The target is a bacterial tetratricopeptide repeat-containing protein, or possibly one domain of it: MDETLTRINEGVQLHHQQGRREAARDLFAQVWEEIGGERGDPLHVCVLAHSMADVQDDVHEELLWDQRALAAADLLTDGRVAQAGVPMSVAALYPSLHLNLGECYRRLGDLDRARECLRQARAGIDALGDDAYGQLIRSGLDRLAQQLG

The starting design is an antibody Fv with heavy (HC) and light (LC) chains: VH: DVQLQESGPSLVKPSQTLSLTCSVTGDSSSSDDSSWIRKFPGNRLEYMGYVHILFHFHYNPSLKSRISITRDTSKNQYYLDLNSVTTEDTATYYCANDLVAYWGQGTLVTVSA VL: DIVLTQSPATLSVTPGNSVSLSCRASQSILKYLHWYQQKSHESPRLLIKAATERLSGIPSRFSGSGSGTDFTLSINSVETEDFGMYFCQQLFDKAITFGGGTKLEIK

A model of the two together, with the target as the first chain:
């Protein structure tokens, strides 16, 4: 098992199980330094940045981390994802990444950018499977669309 | 096809931790998520939570402080730990894959002194 | 949390007759409603996803309809193998919930 992904999951468990949001942030910060920050393995950077965004209190910080996750996905290959044992294409990650950005922009009041993120997520939606994960992302996009009117 | 099998104790004492294992066999593409659901006496279903390898998403807020769902990818197994159980946690516990598309057979756990 | 209210709690029917089972959501969930069947001593089985999409292998006598807050599972010409519990479940919100169920029993 990839040790870095395991440590990231430990931080996610701290947040969701124990309500230890700051401890999760501290663990993610340690892992971020260990992998070399934005220059680390794109898979690790993408997953870590996504997880770090979820533990931010400030939507501006959440947006920054979500932008880092998107930038890392641009460097990922299907080969690297397959090597990690994840049965997803890189293309399948983008609807979720754009959903997260769109939600951040909506909360910031930048509705034009939020609508652009929604368009980008929907443009890639065929890469999502018809499985539970795909249904969850699709429902999130529909929810965002309702909120943007 | 995917097959799921729950295993663990059938009797747990109040205040202890309930620990269950879900073993997944068959098509390996199904191993990237796991959900736990329980069915109480009286047929009420409760979604407990789920884990995904890249996106650890959800647990039922009412269980937030007590629940842990973890994975051992080398064994293709998922684990449920529910801390500080009471008699109200008596239920049939199911693991499921592809969120809730494929269900195990279920295992009855009784919490009793 | 989104509350799903199923009615009736119990529905008695003679085989060959048709029935409709109701699921009402406490807020709009668009189309993100699933229907499950659970027969005695069996695990739940997904019948209908996204309110209307019948899964492969599910008999055509099962159909789903509705959107928003009001959803219906229809069973045309109930067969003896159809008796059991029926649950609805929403996948609109990350806090996934189930309805209380409808028991379909022989009249």

Numbering is sequential along each chain, without an antibody numbering scheme. Nothing is tested experimentally; all structures and binding effects are computed.

At the start, HC CDR-H2 reaches target H16, H50, V86, L93 and Y133, while CDR-H3 sits by target D131 and A132. LC CDR-L1 and CDR-L3 lie along the target helix from Q135 to Q146. Each step changes the parent sequence, meaning the best design so far.

What do HC D32N and D98V do? D32 rests against target P87, while D98 lies against target D131 and hydrogen-bonds to the A132 backbone.

Result: Computed binding goes up, and both changes carry forward. N32 only grazes the target and V98 makes no lasting contact. Removing two acids near target D131 may ease repulsion, although HC D33 now approaches it and takes over the bond to A132.

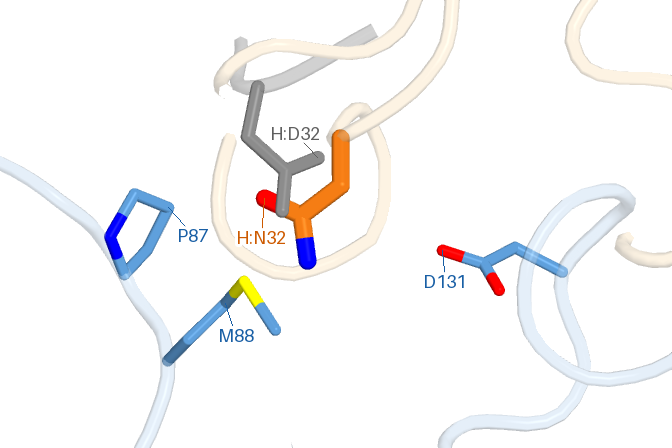
HC D32N near target P87, M88 and D131, with the old side chain gray, the new one orange and target residues blue. Here and below, any dashes link polar atoms that lie close in one sampled model; the text follows the consensus of the predictions, so the two can differ.

What about LC L91E and K94F? L91 sits against target A132, Q135 and L136, and K94 brushes L136.

Result: The design scores far below the parent sequence, with no reliable binding pose. A charge on this largely nonpolar patch may be costly, but the two changes cannot be separated.

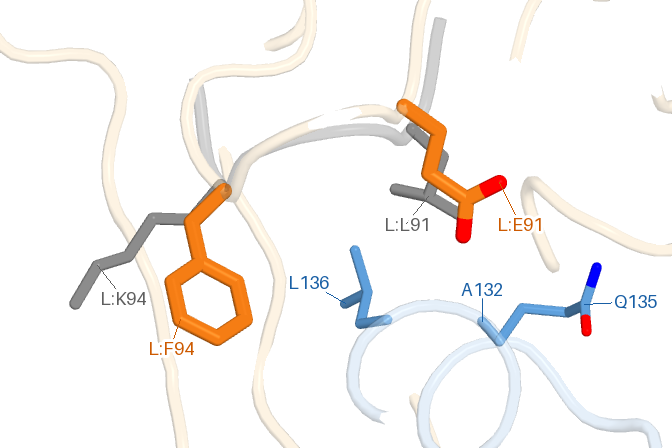
LC L91E and K94F beside target A132, Q135 and L136.

How does HC N32S fare, where asparagine skims target P87, M88 and D131?

Result: Predicted affinity is about the same, so N32 stays. Serine skims the same residues, suggesting that either small polar side chain fits.

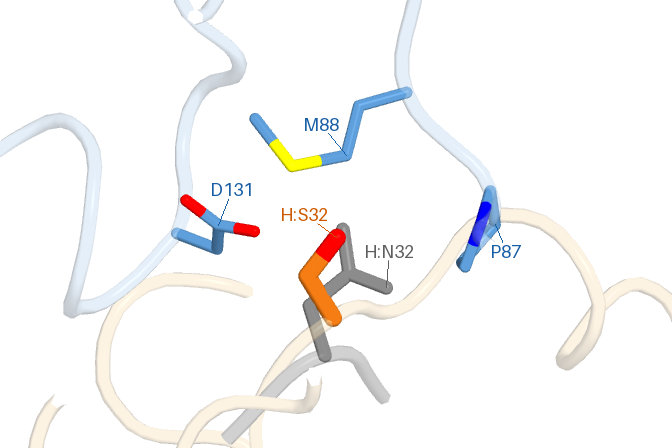
HC N32S near target P87, M88 and D131.

What follows from HC H52V, HC L99R and LC Y32Q? H52 contacts target M88 and Y133, and L99 meets target D131 and Q135. Y32 lies along target Q135, R138, S139 and D142, with hydrogen bonds to D142 and the R138 backbone.

Result: This is expected to be a much weaker binder, and its placement is uncertain. Losing two well-seated rings could explain that, though no single change can be blamed.

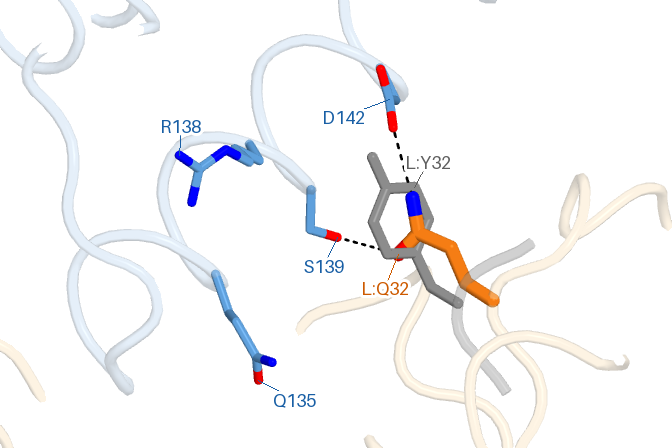
LC Y32Q by target Q135, R138, S139 and D142.

What happens with HC L99Y, LC L91E and LC F92E? Both leucines touch target Q135, while F92 leans on target R143 and bonds through its backbone to S139 and R143.

Result: Computed binding goes down. Y99 adds contact with target A132, E91 hydrogen-bonds to Q135, and E92 forms a salt bridge with R143. These gains may not repay the loss of nonpolar packing, and LC Y32 also loses its bond to target R138.

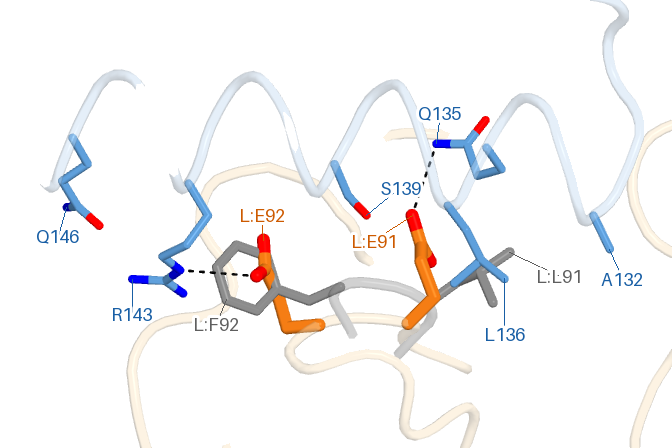
LC L91E and F92E near target Q135, L136, S139 and R143.

How does LC F92W compare, given that phenylalanine rests on target R143?

Result: Predicted affinity is higher, and W92 joins the parent sequence. It keeps both backbone hydrogen bonds and spreads over target S139, D142, R143 and Q146. The larger ring probably helps by covering more of the helix.

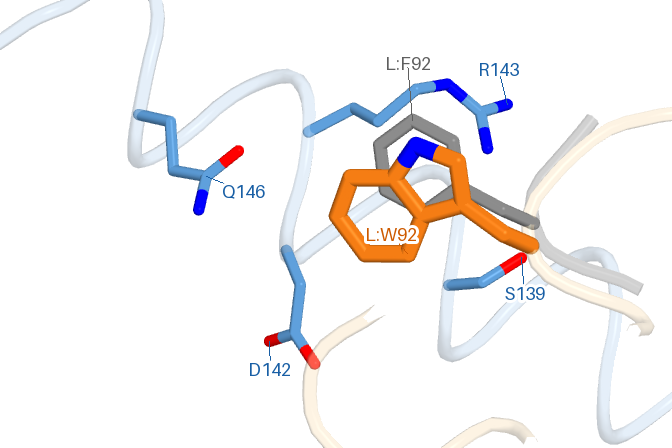
LC F92W against target S139, D142, R143 and Q146.

What does HC F55G do? In the parent sequence, this ring touches target M1, L5, N9 and V47.

Result: The variant scores below the parent sequence. Glycine only brushes target N9 and V12, so lost hydrophobic packing is a likely cause, perhaps along with a floppier loop.

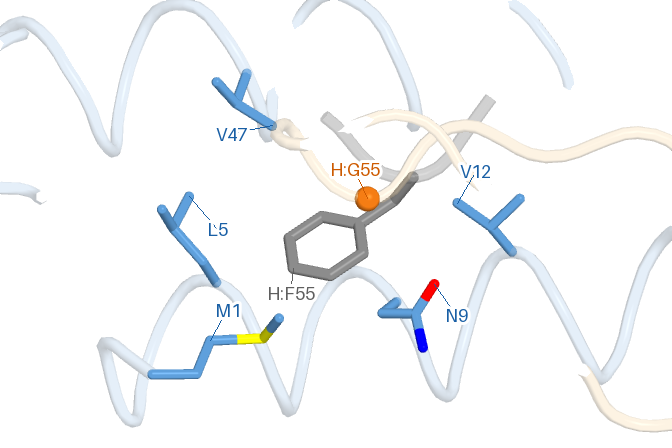
HC F55G near target M1, L5, N9, V12 and V47.

What about HC S30T with F55W? S30 grazes target P87, and F55 has the same contacts, from target M1 to V47.

Result: Computed binding holds about level, and neither change is kept. T30 has no steady partner. W55 settles against target C46, V47, H50 and L93 and hydrogen-bonds to Y133, perhaps just trading one set of contacts for another.

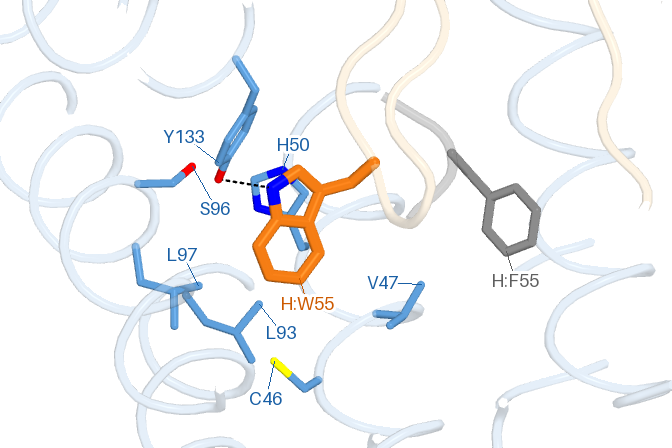
HC F55W among target C46, V47, H50, L93 and Y133.

How do HC D33I and LC D93Y fare? D33 is near the like-charged target D131, and D93 skims target L136 and R143.

Result: The design scores roughly even with the parent sequence, which stays. I33 contacts target A132 and Y133, while Y93 meets G140 and R143 and bonds to S139 through its backbone. The contacts do not explain why no gain follows.

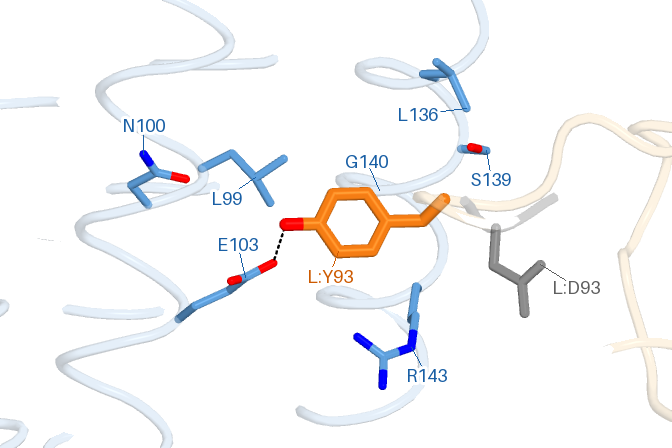
LC D93Y near target L136, S139, G140 and R143.

What comes of HC F57T, replacing a ring that lies on target V12, Q13 and H16?

Result: Predicted affinity barely moves, and F57 remains. Threonine touches target H16 and adds a backbone hydrogen bond to it, which may offset the lost packing.

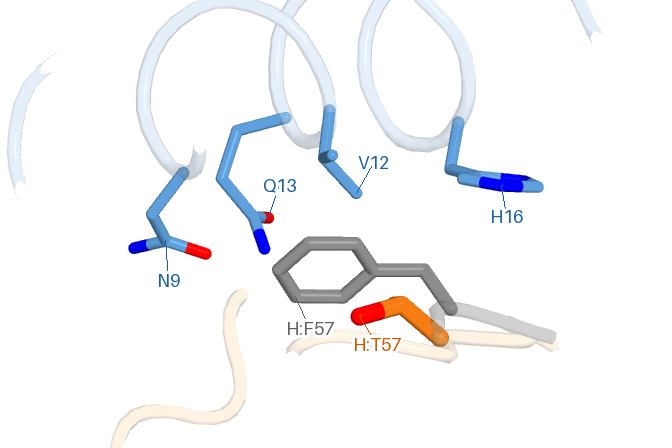
HC F57T beside target V12, Q13 and H16.

What do HC I53V, LC Y32I and LC L91W do together? I53 touches target V86, Y32 bonds to target R138 and D142, and L91 sits on target A132, Q135 and L136.

Result: Computed binding goes down sharply, and no dependable pose emerges. Isoleucine cannot make tyrosine's side-chain hydrogen bonds, and tryptophan may crowd the helix, but neither explanation is tested alone.

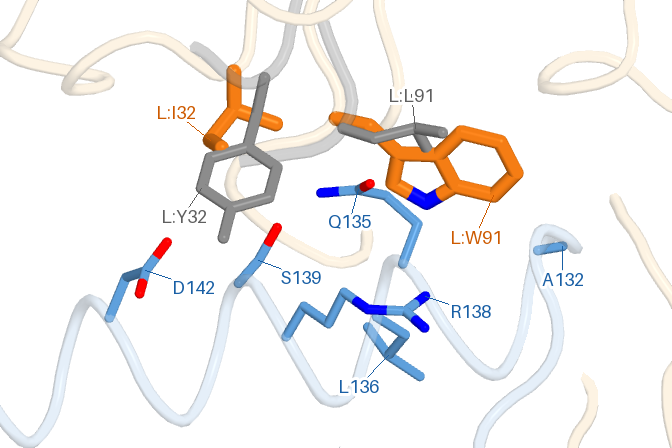
LC L91W and Y32I along target Q135, L136, R138 and D142.

What happens with HC H56D and F57I? H56 contacts target H50 and Y133, while F57 covers target V12, Q13 and H16.

Result: The design is expected to be a stronger binder, and both changes are kept. D56 retains target Y133 and I57 retains V12. These reduced contacts do not account for the gain, and neither change can be credited alone.

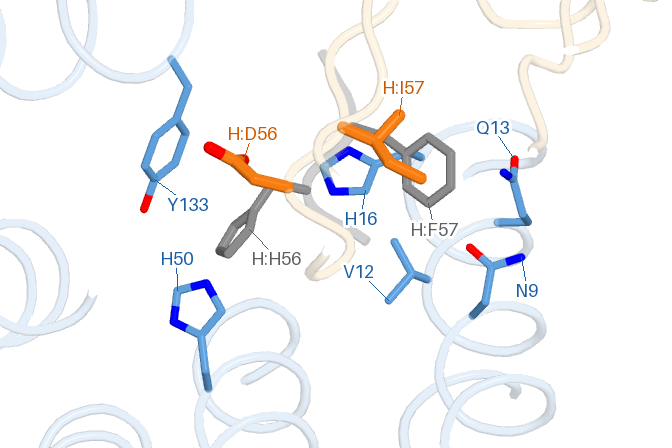
HC H56D and F57I near target V12, H16, H50 and Y133.

How does LC I96V compare, where isoleucine just reaches target L136?

Result: Computed binding is essentially unchanged, so I96 stays. Valine makes no regular contact, suggesting that this position contributes little directly.

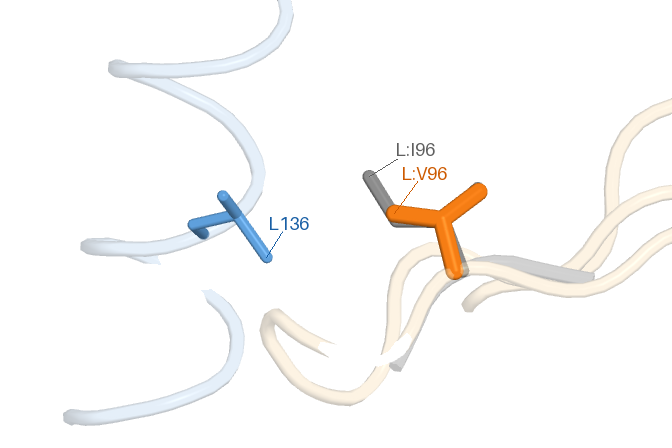
LC I96V near target L136.

What about HC V100R and LC D93V? V100 rests against target D131, and D93 grazes target L136 and R143.

Result: The pair scores about level with the parent sequence and is dropped. V93 leans on target R143. R100 only skims target G129, D130 and D131, forming no salt bridge, which may be why its charge brings no evident benefit.

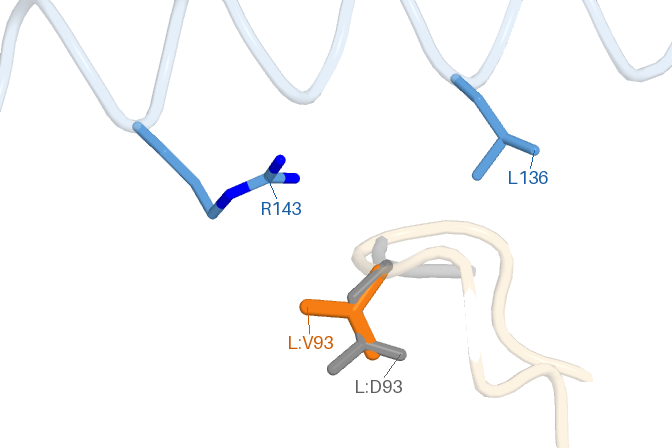
LC D93V beside target L136 and R143.

What does LC Y32E do? The tyrosine lies across target R138, S139 and D142, hydrogen-bonding to D142 and the R138 backbone.

Result: Predicted affinity is far lower. Glutamate loses those contacts and puts a negative charge beside target D142, while LC W92 loses its backbone bond to target S139. Repulsion probably compounds the loss of the ring, since the designs with neutral Q32 or I32 also fare badly, albeit with other changes.

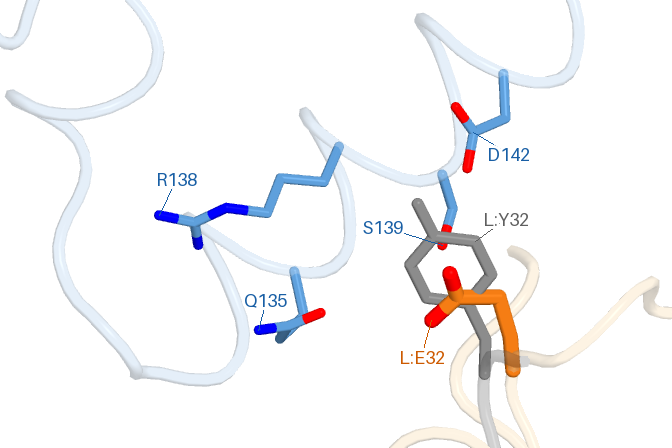
LC Y32E by target R138, S139 and D142.

What follows from HC N32H, HC F55W and LC K94P? N32 touches target P87 and bonds to its backbone, F55 contacts target L5, N9 and V47, and K94 brushes target L136.

Result: The design scores above the parent sequence, and all three changes are kept. H32 meets target M88 and G129 and bonds to D131 through its backbone. W55 nestles among target C46, V47, H50, L93 and L97 and hydrogen-bonds to Y133, while P94 rests on L136. Fuller packing may explain the gain, but W55 brings no net benefit when paired with S30T, so it cannot take sole credit.

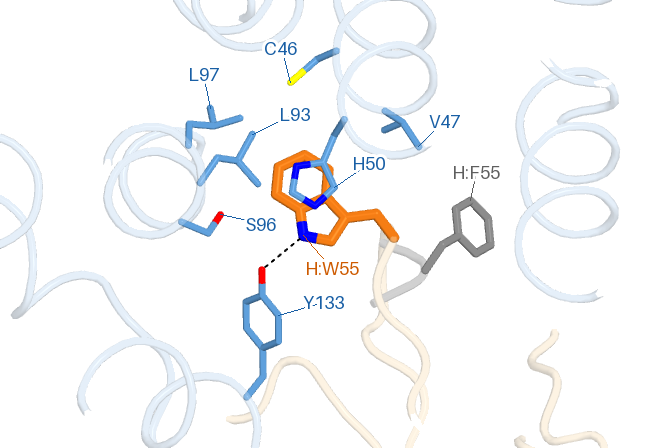
HC F55W among target C46, V47, H50, L93, L97 and Y133.

This last design is the best overall, with a confidently modelled interface and predicted affinity far higher than at the start. It carries HC D32H, F55W, H56D, F57I and D98V, plus LC F92W and K94P.

Its sequence is: VH: DVQLQESGPSLVKPSQTLSLTCSVTGDSSSSHDSSWIRKFPGNRLEYMGYVHILWDIHYNPSLKSRISITRDTSKNQYYLDLNSVTTEDTATYYCANVLVAYWGQGTLVTVSA VL: DIVLTQSPATLSVTPGNSVSLSCRASQSILKYLHWYQQKSHESPRLLIKAATERLSGIPSRFSGSGSGTDFTLSINSVETEDFGMYFCQQLWDPAITFGGGTKLEIK

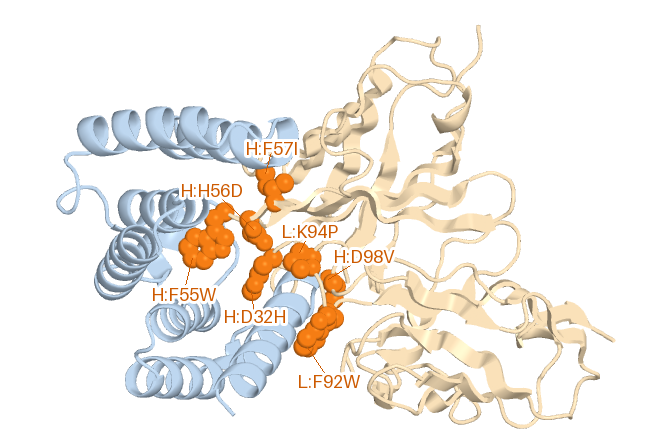
The final complex, with the target pale blue, the binder pale orange and side chains that differ from the start as orange spheres.

What does this target want from a binder? The predictions favor aromatic side chains at three positions: tyrosine at LC 32 against target R138 and D142, tryptophan at LC 92 over target S139 and R143, and phenylalanine or tryptophan at HC 55 near target V47. These have the clearest support, because each position is changed on its own.

Less directly, they favor leucine at LC 91 against target A132, Q135 and L136, and uncharged residues at HC 32 and 98 near target D131. HC 57 tolerates smaller side chains, and LC 93 and 96 appear permissive.

They argue against glycine at HC 55 and against acids at LC 32, 91 and 92, the last two judged only in combinations. Acids are not excluded everywhere, since the best design holds HC D33 near target D131 and HC D56 near target D54.